Target, the calcium-binding protein S100 beta from a cichlid fish: MMTDLETSMATIIAVFQKYSEREGDKHKLKKGELKDLLHDELPDLMASVNDQAALDSLMESLDTDGDAECNFQEFMAFIATVTVCCHEFFKDEHE

Starting binder, a nanobody: QVQLQESGGGLVQAGGSLRLSCAASGNILDLLSMGWYRQAPGKEREFVAAILIFGPTKYADSVKGRFTISRDNAKNTVYLQMNSLKPEDTAVYYCASGGEKYWGQGTQVTVSS

Here is the predicted structure of the unmutated complex.
Amino acid sequence: MMTDLETSMATIIAVFQKYSEREGDKHKLKKGELKDLLHDELPDLMASVNDQAALDSLMESLDTDGDAECNFQEFMAFIATVTVCCHEFFKDEHE
Amino acid sequence: QVQLQESGGGLVQAGGSLRLSCAASGNILDLLSMGWYRQAPGKEREFVAAILIFGPTKYADSVKGRFTISRDNAKNTVYLQMNSLKPEDTAVYYCASGGEKYWGQGTQVTVSS
């Protein structure tokens, strides 16, 4: 029986694969696949990405090796950044 | 780089209402958490309210039930609806993002009795 943390990690992997396996290199997210993932899984964030320049900027921050695609390590780095921000929000009583 | 521009301050009678806006631009990762602080003359800047891009909010005890923070993610704009205003609410109100990393120039709110 998997713990909540193990389940959470498996879910993140499954979400990445759901979109990365659609076309081309099935181990990376193309720009369109990443946009679909963010739109469907993080709609509040995508509402703030309201033009092509904003999308390009987000994609660039997720594409640290410059190949115009997002690999799993880059995706996890993004998830970590957002998760840390959320964590700081919930604990922030002027610590 | 983040830019924050407050608006909506002014003079209002006690018991009245005022709505502040903060238009933001910059890297979305620096705009995930946004909020309002205020500073009265001779006092330290104090927390008022904050909102996360995903919806959760939090408030200082002194404003709970009277103030409502909201955001329009499509416009990257955060609002502070201030109801049942008291003279004690008189201050310069500052928009902030990235926790306390970026600040606007402030907008004056004055509540007369």

The site is a largely hydrophobic, mostly helical surface formed by the target's Leu42 to Asn50 stretch and its C-terminal region from Phe78 onward. The starting binder, our first lead, meets it with CDR1, CDR2 and a framework loop around Asn73. Residues are numbered sequentially along each chain, not by an antibody scheme. All structures, and all judgments of whether binding rises, falls or holds, are computed rather than measured.

## Mutant 1: position 53

The p.Ile53Val mutant shows unchanged predicted binding. In CDR2, valine rests against target Asp44 just as isoleucine does, so the extra carbon seems dispensable. The current lead keeps Ile53.

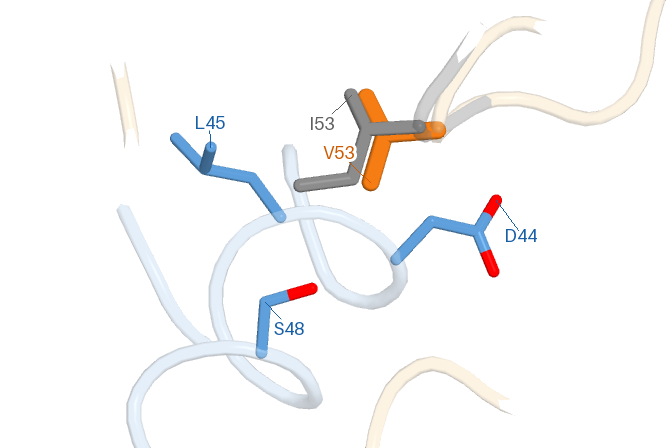
The p.Ile53Val edit near target Asp44, Leu45 and Ser48, with the old side chain gray, the new one orange and target residues blue. In every panel, a dashed line is a polar contact in that particular model; the text follows the consensus of the predictions, so the two can differ.

## Mutant 2: positions 29 and 51

With p.Leu29Gly and p.Ile51Leu, affinity is estimated to be lower than that of the current lead. Leu29 in CDR1 lies against target Phe78, while Ile51 in CDR2 only grazes target Phe89. Glycine removes a hydrophobic side chain, but the mutant cannot be placed reliably and neither edit can be blamed alone. Both are dropped.

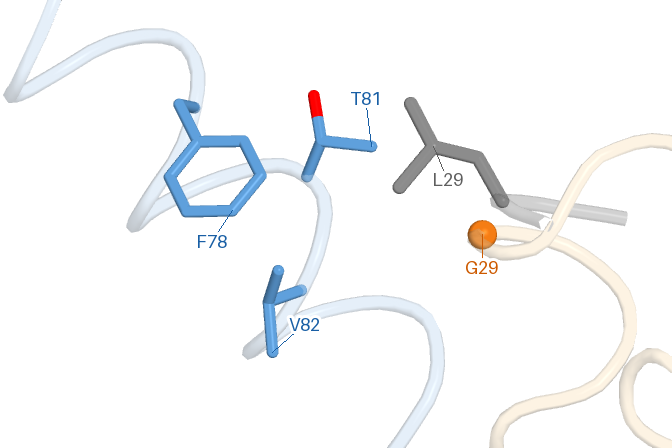
The p.Leu29Gly edit near target Phe78, Thr81 and Val82.

## Mutant 3: position 32

Predicted binding after p.Leu32Phe is reduced. Leu32 in CDR1 nestles against target Val82 and Cys85. No dependable binding geometry emerges with phenylalanine, whose rigid ring may be too bulky here. Leu32 stays.

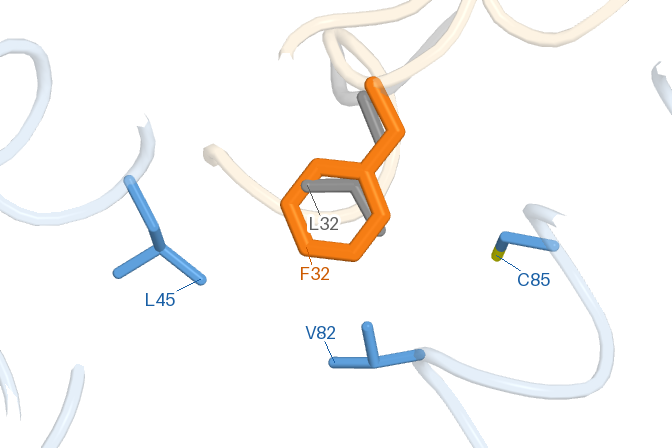
The p.Leu32Phe edit near target Leu45, Val82 and Cys85.

## Mutant 4: positions 52 and 56

Given p.Leu52Tyr and p.Pro56Leu, diminished binding is expected. In CDR2, Leu52 contacts target Cys86 and Phe89, and Pro56 contacts target Phe90. The mutant's placement is uncertain, and the added hydroxyl and the loss of proline's rigidity cannot be assessed separately. Neither edit is kept.

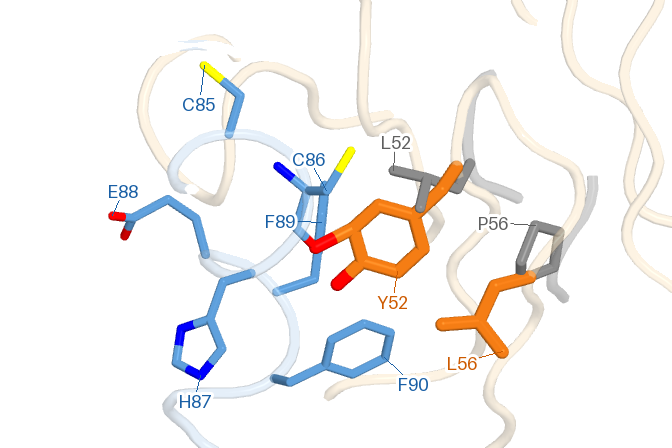
The p.Leu52Tyr and p.Pro56Leu edits near target Cys86, Phe89 and Phe90.

## Mutant 5: position 52

If the binder undergoes p.Leu52Phe, the complex is predicted to form about as readily. Phenylalanine retains leucine's contacts with target Cys86 and Phe89 and reaches Cys85, but binder Phe54 loses Cys86. A nonpolar ring appears to fit, for no net gain, and Leu52 remains.

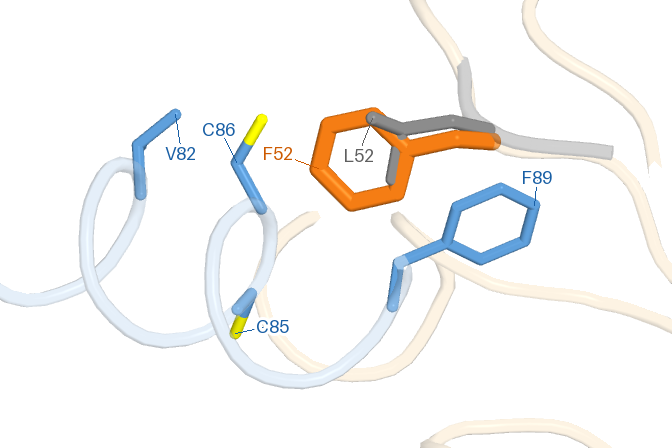
The p.Leu52Phe edit near target Cys85, Cys86 and Phe89.

## Mutant 6: position 52

The p.Leu52Arg mutant is predicted to bind far worse. It has no trustworthy arrangement on the target. Arginine would bring a charge to where leucine meets target Cys86 and Phe89, a nonpolar patch that probably cannot compensate for stripping away its water. The edit is discarded.

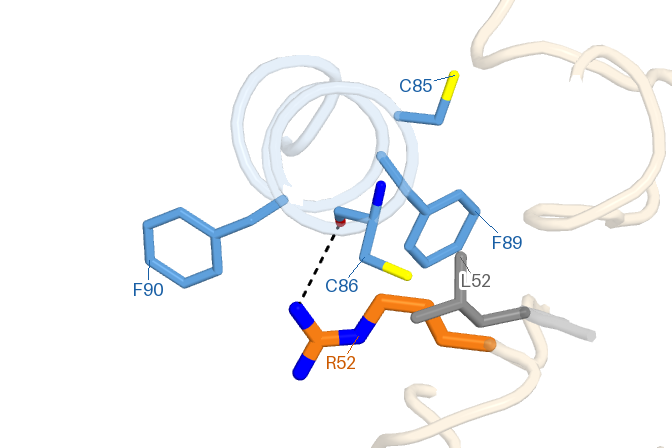
The p.Leu52Arg edit near target Cys85, Cys86, Phe89 and Phe90.

## Mutant 7: position 54

The p.Phe54Val mutant shows reduced predicted binding. Phe54 in CDR2 spans target Leu42, Asp44, Val82 and Cys86, bridging both parts of the site. Valine is probably too short for this, although the mutant's position is too uncertain to tell. Phe54 stays.

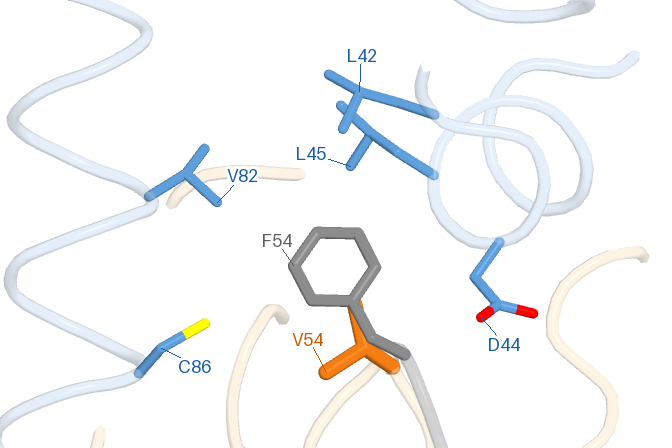
The p.Phe54Val edit near target Leu42, Asp44, Val82 and Cys86.

## Mutant 8: position 50

The affinity of p.Ala50Val is estimated to be close to that of the current lead. Either small hydrophobic residue at this CDR2 position touches target Phe89. Binder Ile28 gains target Leu45, while hydrogen bonds from binder Lys58 and Ala74 to the target backbone disappear, perhaps offsetting it. Ala50 is retained.

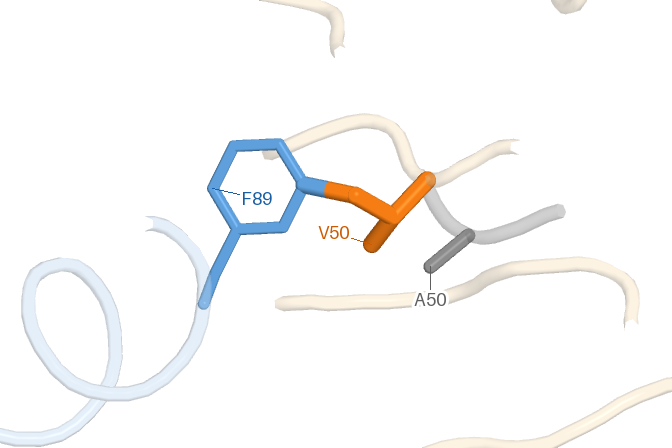
The p.Ala50Val edit beside target Phe89.

## Mutant 9: positions 29 and 100

Predicted binding after p.Leu29Tyr and p.Glu100Gln is improved. Where Leu29 contacts target Phe78, tyrosine also covers Thr81 and Val82 and hydrogen-bonds to Ser61. Position 100 in CDR3 makes no lasting contact either way. Tyrosine is the likelier contributor, but removing a negative charge may also help against an acidic target, and the two are not separated. Both edits enter the current lead.

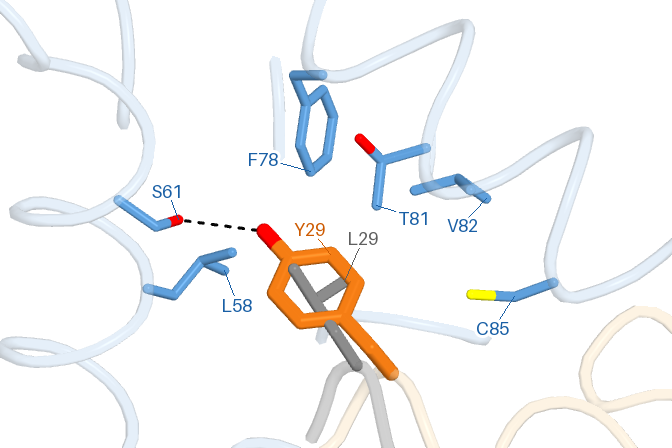
The p.Leu29Tyr edit near target Ser61, Phe78, Thr81 and Val82.

## Mutant 10: position 54

Given p.Phe54Asn, binding is expected to diminish. Asparagine touches target Asp44 but gives up the ring's contacts with Leu42, Val82 and Cys86, and binder Tyr29 loses its hydrogen bond to target Ser61. Together with the valine result, this suggests a need for both size and hydrophobicity. Phe54 stays.

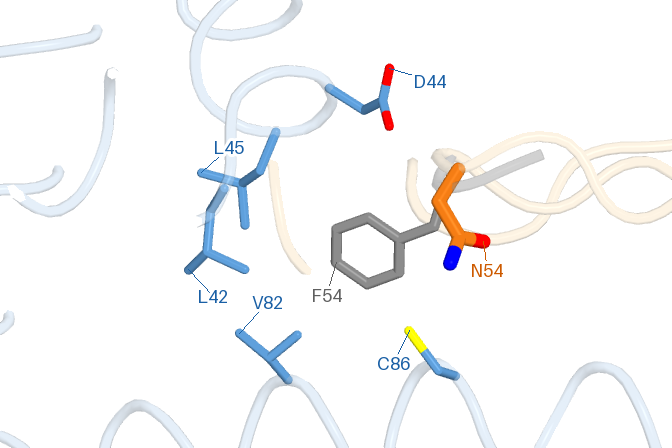
The p.Phe54Asn edit near target Leu42, Asp44, Val82 and Cys86.

## Mutant 11: position 29

With p.Tyr29Pro, the complex is predicted to form less readily. Tyrosine's hydrogen bond to target Ser61 and its contacts with Phe78, Thr81 and Val82 give way to a faint touch on Cys85. Proline presumably lacks the reach and may also bend CDR1. The current lead keeps Tyr29.

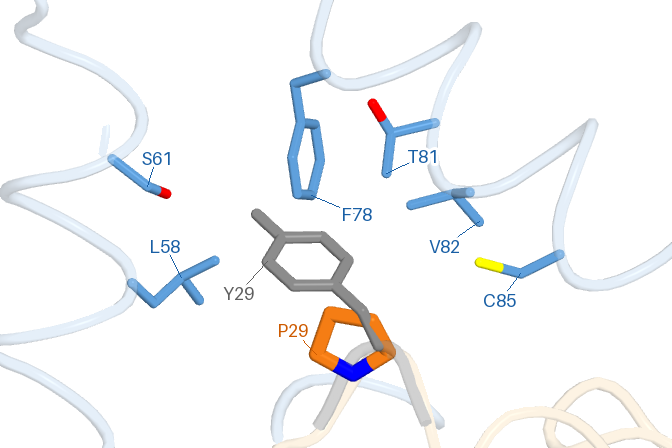
The p.Tyr29Pro edit near target Ser61, Phe78, Thr81, Val82 and Cys85.

## Mutant 12: position 28

The p.Ile28Pro mutant is predicted to bind worse. This CDR1 residue trades target Ser48 for Val49 and Ala54. Meanwhile, the binder's framework loses hydrogen bonds from Asn73 to target Asp44 and Ser48, and from Asn76 to Ser48. Proline may shift the fit enough to unseat this polar network, and Ile28 remains.

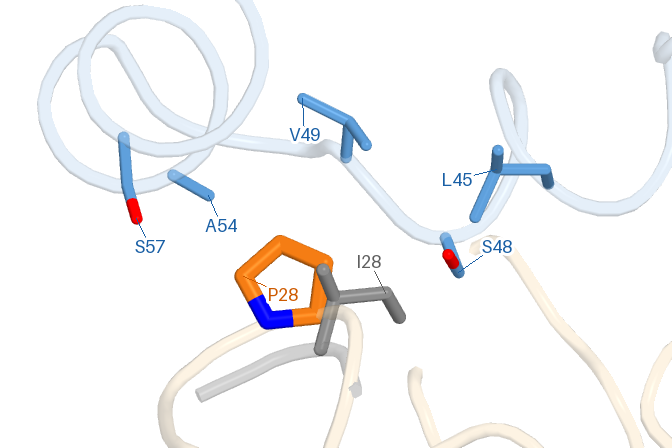
The p.Ile28Pro edit near target Ser48, Val49 and Ala54.

## Mutant 13: position 33

The p.Ser33Pro mutant shows sharply reduced predicted binding and cannot be positioned with confidence. Ser33 in CDR1 only brushes target Cys85 and Phe89, so lost contacts hardly explain the drop. Proline may instead distort the backbone where the loop enters a strand. It is not kept.

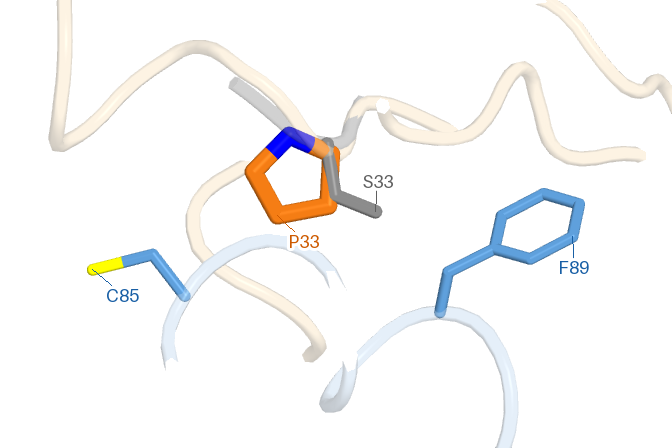
The p.Ser33Pro edit, laid onto the earlier design's pose, near target Cys85 and Phe89.

## Mutant 14: position 58

The affinity of p.Lys58Arg is estimated to be near that of the current lead. Lys58 in CDR2 lies along target Phe89. Arginine does too, adding a hydrogen bond to its backbone and contact with target Glu93. These probably exposed interactions bring no evident benefit, so Lys58 stays.

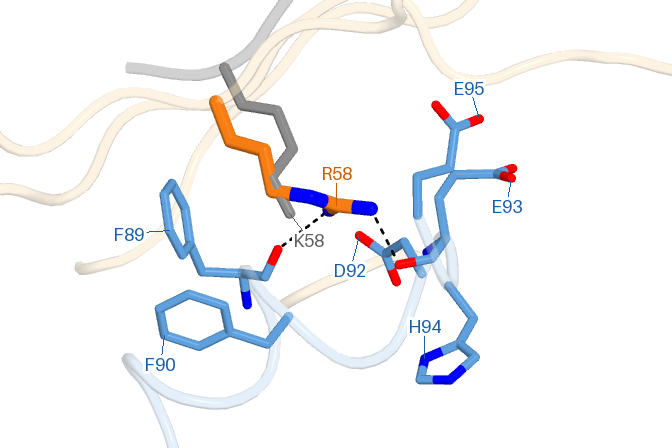
The p.Lys58Arg edit near target Phe89, Asp92 and Glu93.

## Mutant 15: position 57

Predicted binding after p.Thr57Pro is reduced. Threonine skims target Phe89, and proline makes no persistent contact. More telling, binder Phe54 loses target Leu42 and Cys86, suggesting that proline reshapes CDR2 and displaces the ring. Thr57 is retained.

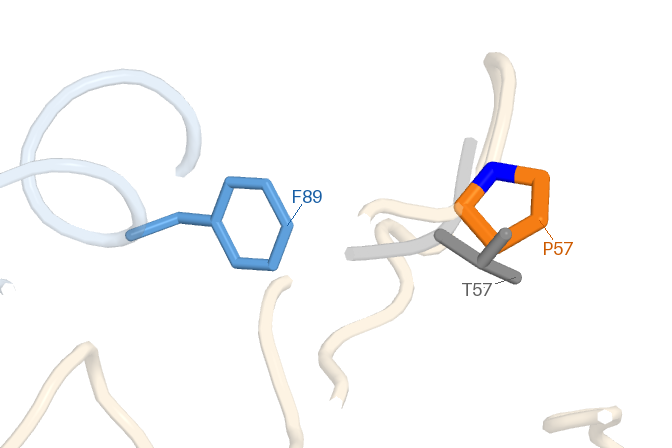
The p.Thr57Pro edit beside target Phe89.

## Mutant 16: position 99

Given p.Gly99Lys, binding is expected to be essentially unaltered. Glycine in CDR3 scarcely reaches target Glu88. Lysine leans against it, but no salt bridge appears despite the opposite charges. The current lead keeps Gly99.

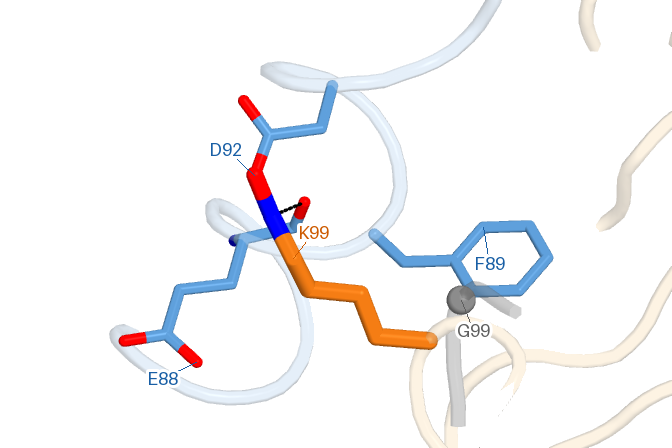
The p.Gly99Lys edit near target Glu88, Phe89 and Asp92.

## Mutant 17: position 32

With p.Leu32Ile, the complex is predicted to form more readily. Leucine in the current lead contacts target Val82, Cys85 and Cys86. Isoleucine holds these and adds Leu45, while binder Phe54 regains target Asp44. Branching closer to the backbone seems to fill this hydrophobic space better, without phenylalanine's bulk. Ile32 joins the current lead.

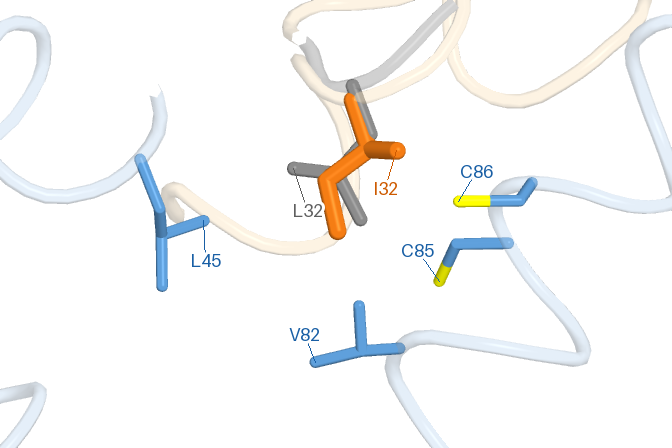
The p.Leu32Ile edit near target Leu45, Val82, Cys85 and Cys86.

## Mutant 18: position 52

The p.Leu52Tyr mutant, this time with Pro56 intact, is predicted to bind far worse. Tyrosine keeps target Cys86 but swaps Phe89 for Phe90. Binder Ser33 and Tyr37 pick up Phe89, while Tyr29 loses target Val82, and Ile53 and Phe54 lose target Asp44. Since phenylalanine is tolerated in an earlier lead, the hydroxyl may be what forces this rearrangement. Leu52 stays.

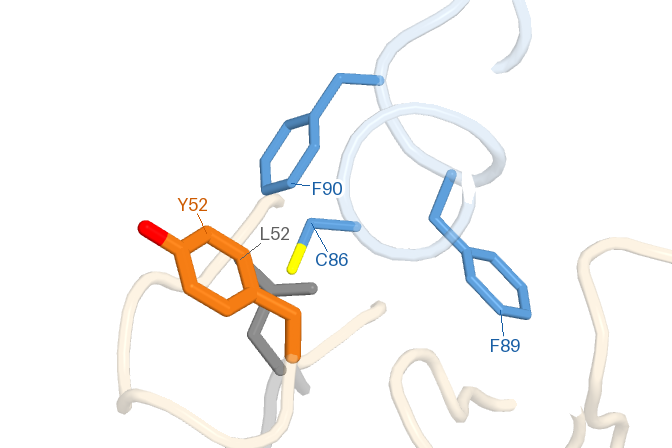
The p.Leu52Tyr edit near target Cys86, Phe89 and Phe90.

## Mutant 19: position 33

The p.Ser33Leu mutant shows improved predicted binding. Serine makes only glancing contact with target Cys85, Glu88 and Phe89, whereas leucine settles against Glu88 and Phe89. Binder Leu52 also gains target Phe90, though Ile32 loses Cys86 and Phe54 loses Asp44. Leucine probably covers the Phe89 ring better, without constraining the backbone as proline would. The edit is carried into the current lead.

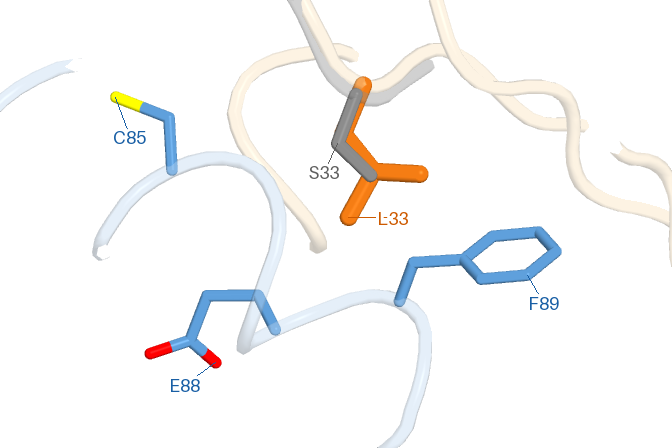
The p.Ser33Leu edit near target Cys85, Glu88 and Phe89.

## The resulting design

The best design overall carries p.Leu29Tyr, p.Leu32Ile, p.Ser33Leu and p.Glu100Gln. It is predicted to bind far better than the starting nanobody, with a confidently modelled interface.

Final sequence: QVQLQESGGGLVQAGGSLRLSCAASGNIYDLILMGWYRQAPGKEREFVAAILIFGPTKYADSVKGRFTISRDNAKNTVYLQMNSLKPEDTAVYYCASGGQKYWGQGTQVTVSS

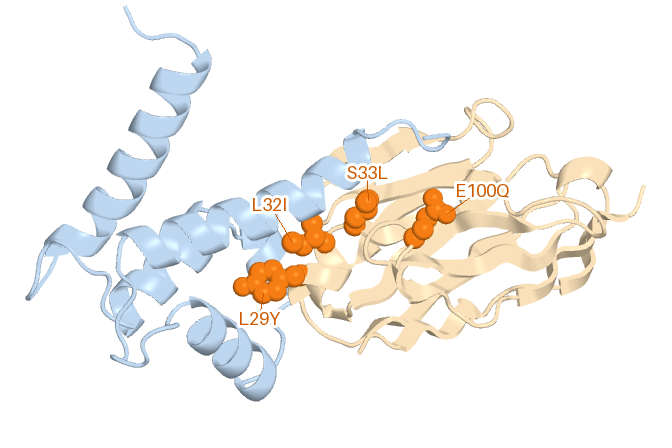
The whole final complex, with the target pale blue, the binder pale orange and side chains that differ from the start as orange spheres.

## What this target wants

The predictions favor well-fitted hydrophobic side chains in CDR1 and CDR2. In CDR1, they favor tyrosine at 29, covering target Phe78, Thr81 and Val82 and hydrogen-bonding to Ser61, though it was introduced only alongside Gln100. Position 32 suits isoleucine against target Leu45, Val82 and Cys85, and position 33 suits leucine against target Glu88 and Phe89.

In CDR2, position 54 calls for a large nonpolar ring across target Leu42, Val82 and Cys86, and position 52 for leucine or phenylalanine against target Cys86 and Phe89. Around these contacts, the modelled interface relies on hydrogen bonds from framework Asn73, Ala74 and Asn76 to target Asp44, Ser48 and Asn50. Binder Lys58 pairs with target Glu93 at the other edge.

The predictions disfavor tyrosine or arginine at binder position 52, valine or asparagine at 54, phenylalanine at 32, and proline at 28, 29, 33 or 57. Valine at 50 or 53, arginine at 58 and lysine at 99 make little computed difference, so an added contact alone is no assurance of a better design.